The binder covers a patch of a RelE/ParE family toxin, from a type II toxin-antitoxin system of Aeromicrobium sp., where a partly hydrophobic helical surface lies beside a loop and strands bearing lysine, arginine and histidine side chains.

The target sequence is: MSDFRLSSAAEDGIVNILRQSHEVFGERVRLAYEALLTTSLHDAARHRDQPDIAIRRPELGDDVYVWHLRRSRDRSPGGAVKQPRHFVVYKIERDTILIGRVLHDSMELSRHFDDTAWE

The starting design, a 75-residue minibinder, is: MTKEEKKKLLAKYVDEFLDALDDYEENPEKYSEEEKEFFDFIGDLMGDPNTTLDDVLEKFEEYRPILEKVKKKRQ

The predicted pose of the binder on its target:
């Protein structure tokens, strides 16, 4: 049973992040970033059982939360990615964690988040 | 240098860096403050895939003496 579901936008964002990581830093760094991302998605999903970990971003919508990848760094295998620059945007519907986007923390959120993010 | 030659050189530096980083994480007392700053700085670059090939290669070249030191400590 999956801990979370990815929107199409979140899947595309993850693919692009990993492609860029591979292009610049090569396979070993991409694999480390992939593991960190995977850990982060599962950590965000722990919100279902541990609501005290939640960080709300109400400007993005009702019950929208974020999880910065740095919060999962120490729980991820390997340590190549010391200061990751991405965060996960998610919400909970009917006990399901829906991942809407994975964004770079320098991005202006209003430009990169719209109603289709949850699909 | 051609773009392909730069990619090969950077791949070599990244591999050497990652091997040394693994040793640093298991044996942090072996490393000087300068070497720890090197690990942190290069590690920060790896957290941002928007960084360019030329920028990362330039940083490895700038820190090459430190990279060689940490390589020898691992061996």
């Amino acid at each position: 049973m999956s801990d979370f579901r990815l929107s199409s936008a979140a899947e595309d964002g993850i693919v692009n992040i990993l492609r860029q990581s591979h292009e610049v830093f090569g396979e070993r760094v991409r694999l480390a970033y992939e593991a960190l991302l995977t850990t982060s998605l599962h950590d965000a999903a722990r919100h279902r059982d541990q609501p005290d970990i939640a960080i709300r971003r109400p400007e993005l919508g009702d019950d929208v939360y974020v999880w910065h990848l740095r919060r999962s760094r120490d729980r991820s295998p390997g340590g190549a990615v010391k200061q990751p620059r991405h965060f996960v945007v998610y919400k909970i519907e009917r006990d399901t964690i829906l991942i809407g986007r994975v964004l770079h923390d320098s991005m202006e959120l209003s430009r990169h988040f719209d109603d289709t993010a949850w699909e | 240098m051609t773009k392909e030659e730069k990619k090969k050189l950077l791949a070599k530096y990244v591999d050497e860096f990652l091997d040394a980083l693994d040793d640093y994480e298991e044996n942090p007392e072996k490393y000087s403050e300068e070497e720890k700053e090197f690990f942190d700085f290069i590690g920060d670059l790896m957290g941002d895939p928007n960084t360019t090939l030329d920028d990362v290669l330039e940083k490895f070249e700038e820190y090459r003496p430190i990279l060689e030191k940490v390589k020898k400590k691992r061996q």

All structures and outcomes here are computed interpretations of the interface, and none is measured at the bench. Each mutant is compared with the parent, meaning the best design up to that point. Mutations are always in the binder, and the toxin's residues are marked as the target's.

Leu18Ser, in helix 1, is predicted to be deleterious. Leucine rests against target Arg28 and Ala80, whereas the serine mutant cannot be placed reliably on the target. A small polar side chain probably leaves too little nonpolar surface to span those two residues.

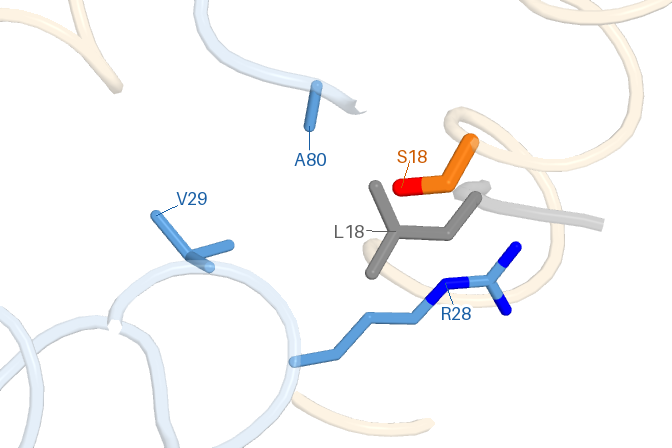
Leu18Ser beside target Arg28, Val29 and Ala80, with the old side chain gray, the new one orange and target residues blue. These views use one predicted model apiece and draw its polar contacts as dashes; a bond that most other predictions lack is treated as absent in the text.

Met46Ile+Thr51Val is predicted to be beneficial. Met46, in helix 2, lies against target Phe25 and Val29, and isoleucine keeps both while adding target Tyr33 and Val81. Loop residue 51 goes from grazing target Val24 and Phe25 to grazing target Gln20. The binder shifts, bringing its Val14, Leu18 and Tyr24 against target Phe25, Val29 and Lys82, respectively, while Asp44, Gly47 and Asp48 give up contacts with target Gln83 or Arg85. A better hydrophobic fit at 46 is plausible, but neither mutation is tested alone. This mutant becomes the parent.

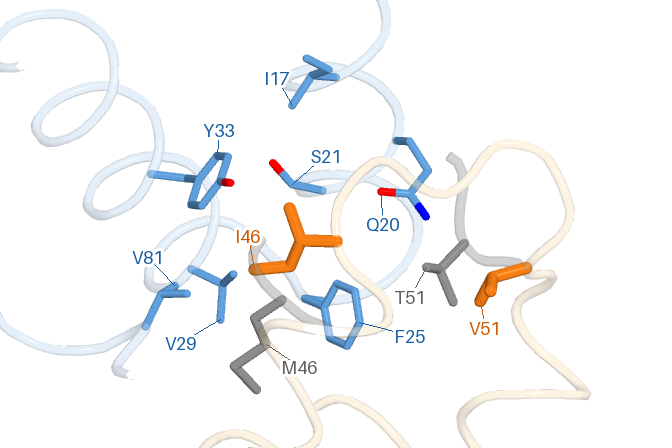
Met46Ile+Thr51Val with target Gln20, Phe25, Val29, Tyr33 and Val81, the old binder overlaid on the new pose.

For Ile42Met, the predicted effect is strongly deleterious. Ile42 sits in helix 2 against target Phe25, and with methionine there is no trustworthy binding arrangement. Both are hydrophobic, so the position may depend on isoleucine's compact, branched shape.

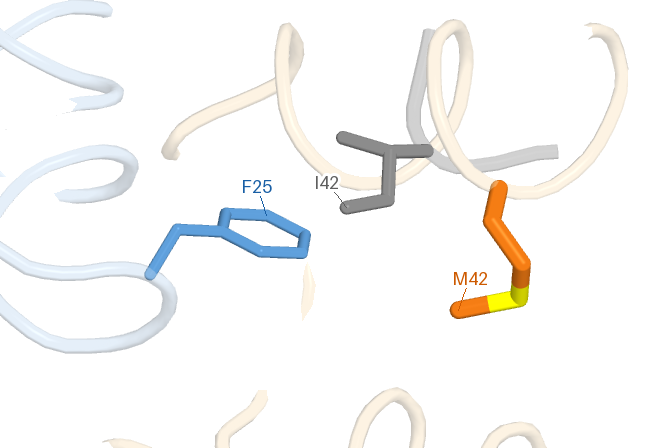
Ile42Met near target Phe25, with the mutant overlaid on the parent's pose.

Ile46Tyr is predicted to be deleterious. Tyrosine retains target Phe25, Val29 and Tyr33 and adds packing and a hydrogen bond with target Ser21, but loses target Val81. Nearby, binder Asp44 and Leu45 lose backbone hydrogen bonds to target His104 and Gln20, and Leu45 leaves target Phe25. The bulky ring seems to gain its hydrogen bond at the expense of its neighbours' fit.

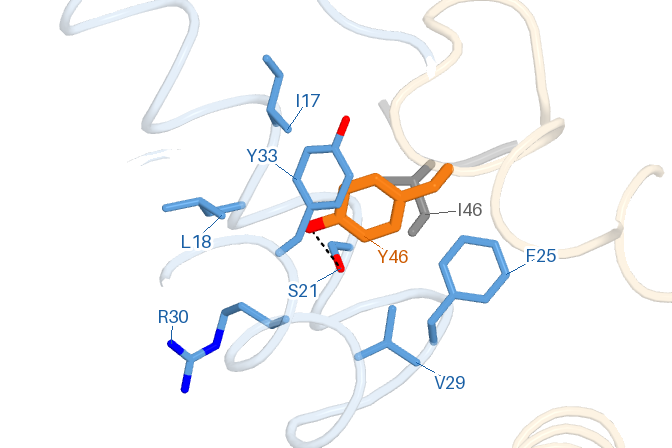
Ile46Tyr among target Ser21, Phe25, Val29 and Tyr33.

The prediction for Leu21Phe is neutral. Leucine in helix 1 contacts target Ala80 and Lys82, and phenylalanine keeps these and reaches target Gly79. There appears to be room for a ring beside this loop, but little to gain from it, so the parent keeps leucine.

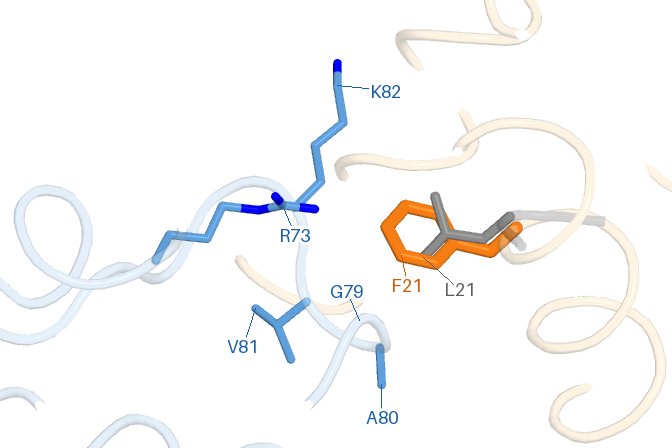
Leu21Phe beside target Gly79, Ala80 and Lys82.

Tyr24Ile is predicted to be deleterious. The tyrosine, also in helix 1, lies against target Lys82, while isoleucine makes no lasting contact with the target. Binder Leu18 also loses target Val29. An aromatic ring makes a good surface for a lysine chain, and isoleucine is probably too short to substitute.

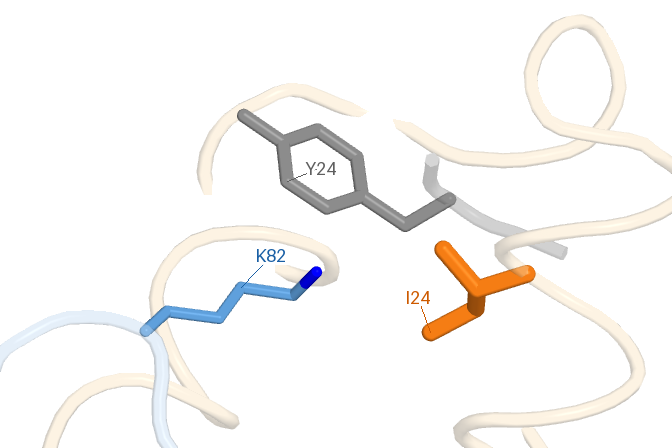
Tyr24Ile near target Lys82.

Together, Leu18Gln+Gly43Ala are predicted to be strongly deleterious. In the parent, Leu18 contacts target Arg28, Val29 and Ala80, and Gly43 in helix 2 only brushes target Val81, Gln83, Arg85 and His104. The mutant has no dependable docked structure. Polarity at 18 is a reasonable suspect given the serine result, although the alanine may contribute.

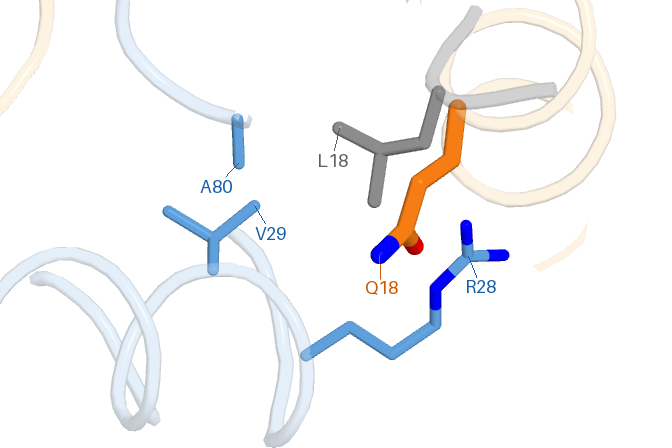
Leu18Gln near target Arg28, Val29 and Ala80, with the mutant overlaid on the parent's pose.

With Phe17Pro, the prediction is strongly deleterious. Phe17 has only a glancing contact with target Ala80, yet the mutant cannot be positioned with confidence. Proline lacks the backbone NH that a helix needs, so it likely disturbs helix 1 right beside Leu18.

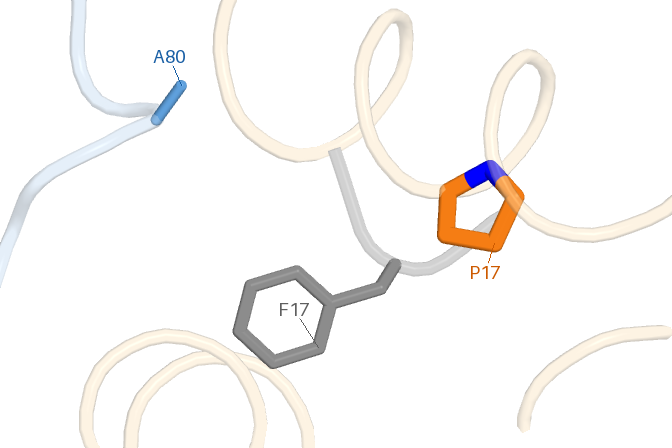
Phe17Pro near target Ala80.

Gly43Ser is predicted to be beneficial. Where glycine merely skims the target, serine settles against target Gln83, and the binder repositions. Binder Glu25 gains packing and a salt bridge with target Lys82, and Ile46 gains a backbone hydrogen bond to target Tyr33. In exchange, binder Leu18, Tyr24 and Asp40 lose target Val29, Lys82 and Gln83, respectively. A small polar side chain seems to suit this polar loop, though the gain may come from the whole rearrangement. Ser43 is carried forward.

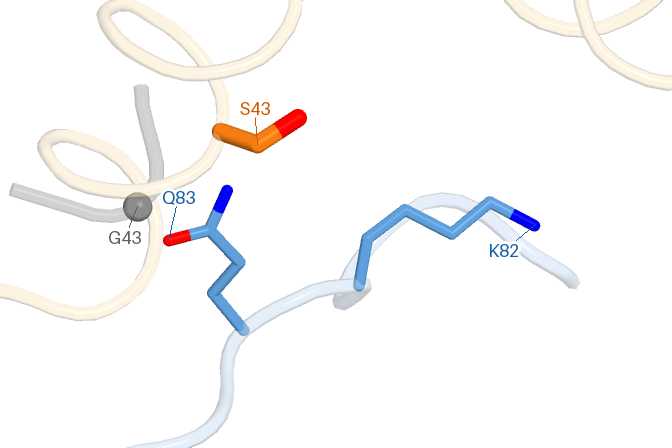
Gly43Ser beside target Lys82 and Gln83, the old binder overlaid on the new pose.

The pair Leu18Phe+Asp44Met is predicted to be strongly deleterious. Phenylalanine keeps target Arg28 and Ala80 and adds target Val29, while methionine in helix 2 trades Asp44's salt bridge with target Arg85 for contact with target Gln83. Some contacts appear elsewhere, but Ile46 loses its hydrogen bond to target Tyr33 and Val51 leaves target Phe25. Either crowding at 18 or the lost charge at 44 could be responsible.

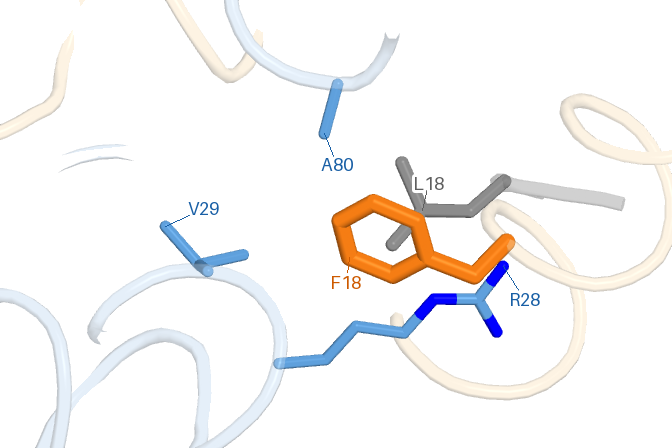
Leu18Phe with target Arg28, Val29 and Ala80.

Val56Lys, in helix 3, is predicted to be strongly deleterious. Valine nestles against target Val24 and Phe25, and the lysine mutant finds no convincing placement. Putting a long, charged side chain on that hydrophobic patch is the likely problem.

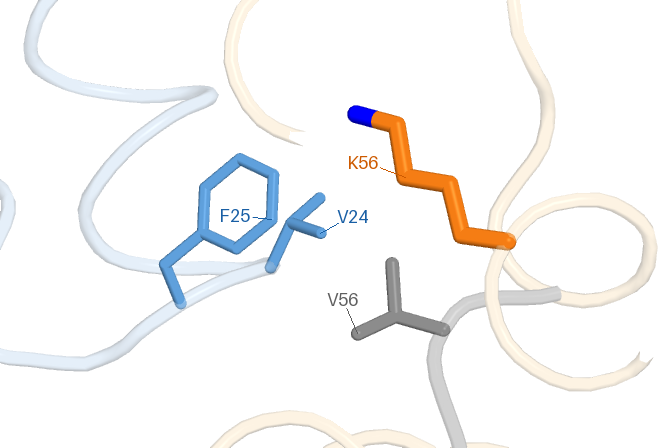
Val56Lys next to target Val24 and Phe25.

For Leu10Ala, the predicted effect is beneficial. Leucine in helix 1 presses on target Val24, which alanine hardly reaches. Binder Asp48 gains packing and a salt bridge with target Arg85, and Ser43 moves from target Gln83 to Lys82. Binder Glu25 loses its packing with target Lys82, and Val56 loses target Val24. Trimming the leucine may let the binder settle better elsewhere, though the local contact alone does not explain the gain. This is the new parent.

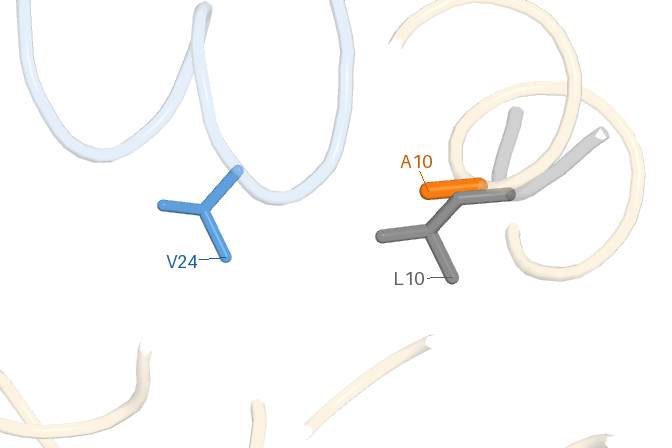
Leu10Ala near target Val24.

Leu45Phe is predicted to be deleterious. Either side chain, at this helix 2 position, only grazes target Phe25. Binder Asp44 and Gly47 gain backbone hydrogen bonds to target Arg85 and Tyr33, but Ile46 loses its own bond to target Tyr33 and its contact with target Val81. The larger ring may act indirectly by changing how the helix sits.

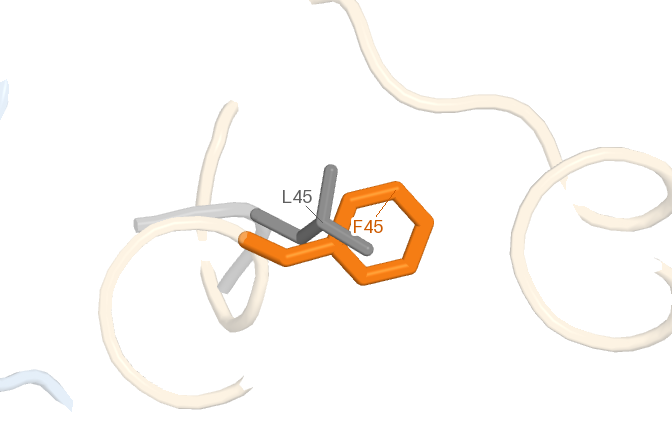
Leu45Phe, with no target residue near enough to be drawn.

Ser43Pro+Pro49Asp is predicted to be strongly deleterious. Residue 43 still contacts target Lys82. In the loop, Pro49 lies against target Arg85, His86 and His104, whereas aspartate contacts target Gln20 and hydrogen-bonds to target His86. Ile46 again loses its Tyr33 hydrogen bond and Val81 contact on the target. Adding proline to a helix and removing it from a well-seated loop could each do harm, and this mutant cannot separate them.

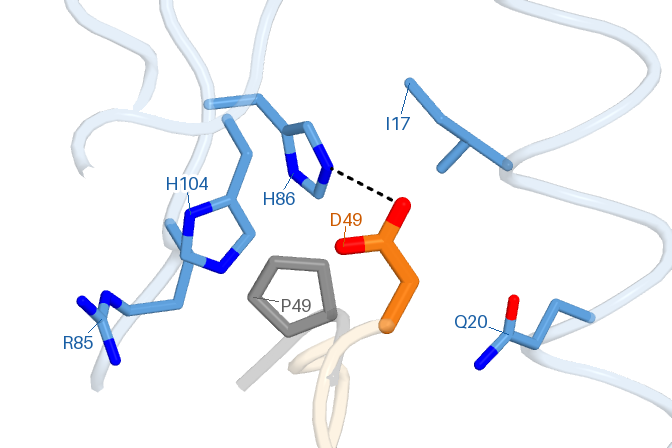
Pro49Asp with target Gln20, Arg85, His86 and His104.

The prediction for Leu45Tyr is strongly deleterious. Like leucine, tyrosine scarcely meets target Phe25. Ile46 loses the same hydrogen bond and packing, and binder Asp48 stops packing against target Arg85. Both aromatic replacements fare worse than leucine, suggesting limited room here, with the hydroxyl perhaps adding to the cost.

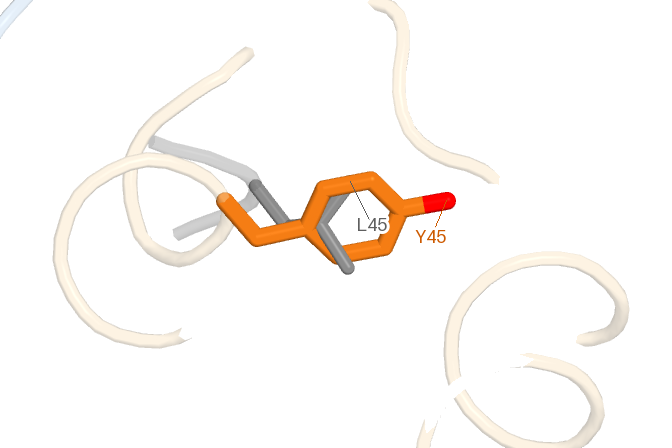
Leu45Tyr, with no target residue within drawing range.

Asp44Gln is predicted to be deleterious. In this parent, aspartate only lightly contacts target Gln83 and Arg85, while glutamine rests against target Gln83. The backbone hydrogen bond to target Tyr33 passes from binder Ile46 to Gly47, and Ile46 leaves target Val81. As with methionine, more contact with target Gln83 accompanies a poorer result, so a short acidic residue may suit this basic neighbourhood better.

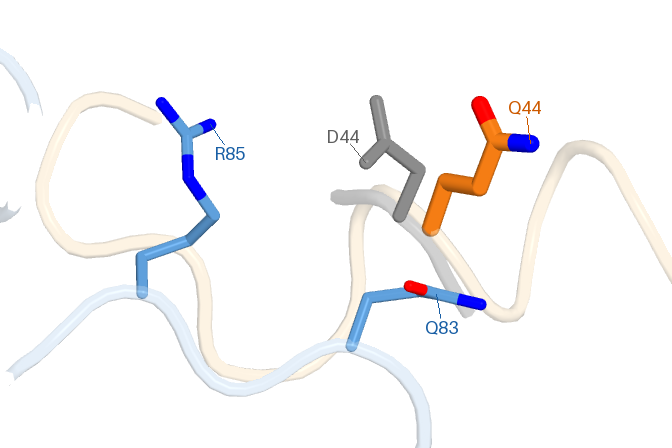
Asp44Gln beside target Gln83 and Arg85.

Asp22Lys, in helix 1, is predicted to be deleterious. Aspartate forms a salt bridge with target Arg28, while lysine has no persistent target partner, as expected when like charges meet. Binder Leu21 loses target Lys82, and Ile46 loses its Tyr33 hydrogen bond and Val81 contact on the target. New backbone hydrogen bonds from binder Asp44 and Gly47 apparently do not compensate.

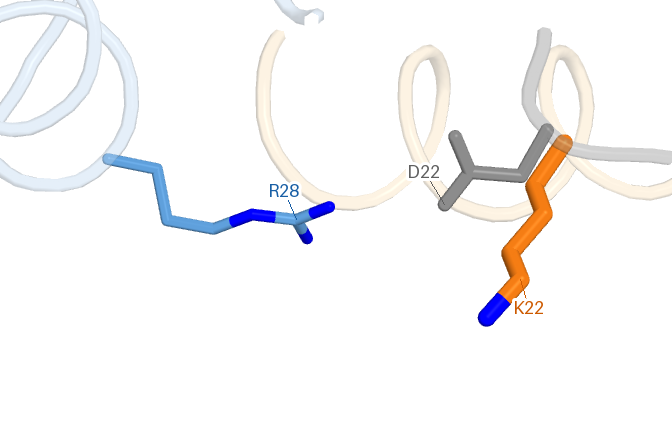
Asp22Lys near target Arg28.

The best design overall is Leu10Ala+Gly43Ser+Met46Ile+Thr51Val, which is predicted to be far better than the start and has a confidently modelled interface.

Its sequence is: MTKEEKKKLAAKYVDEFLDALDDYEENPEKYSEEEKEFFDFISDLIGDPNVTLDDVLEKFEEYRPILEKVKKKRQ

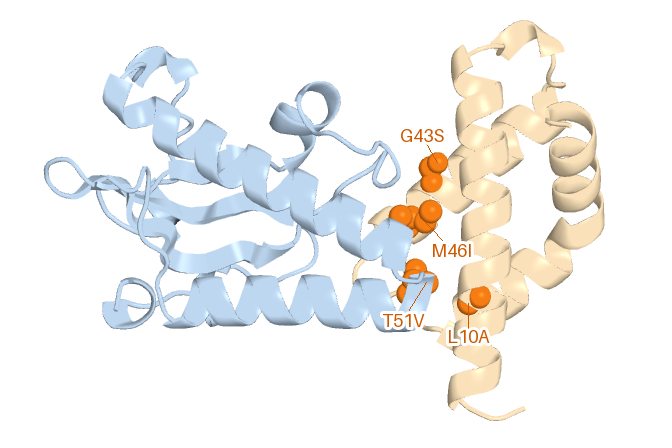
The final complex, with the target pale blue, the binder pale orange and side chains that differ from the start as orange spheres.

For this target, the predictions favor aliphatic side chains over the hydrophobic patch. Binder Ile46 covers target Phe25, Val29 and Val81 and makes a backbone hydrogen bond to target Tyr33. Binder Val14, Val51 and Val56 also meet target Phe25, Leu53 meets target Val24, and Leu18 spans target Arg28 and Ala80. Isoleucine is favored at binder position 42, leucine at 45, tyrosine at 24 and a small alanine at 10.

Around that patch, the predictions favor acids facing the target's basic residues: binder Asp19 and Asp22 at target Arg28, Glu25 at target Lys82, and Asp48 at target Arg85, with Asp44 nearby. Binder Ser43 and Leu21 flank target Lys82, and Pro49 rests on target Arg85, His86 and His104. They disfavor a polar residue at 18, lysine at 22 or 56, aromatic rings at 45, tyrosine at 46 and proline within the helices.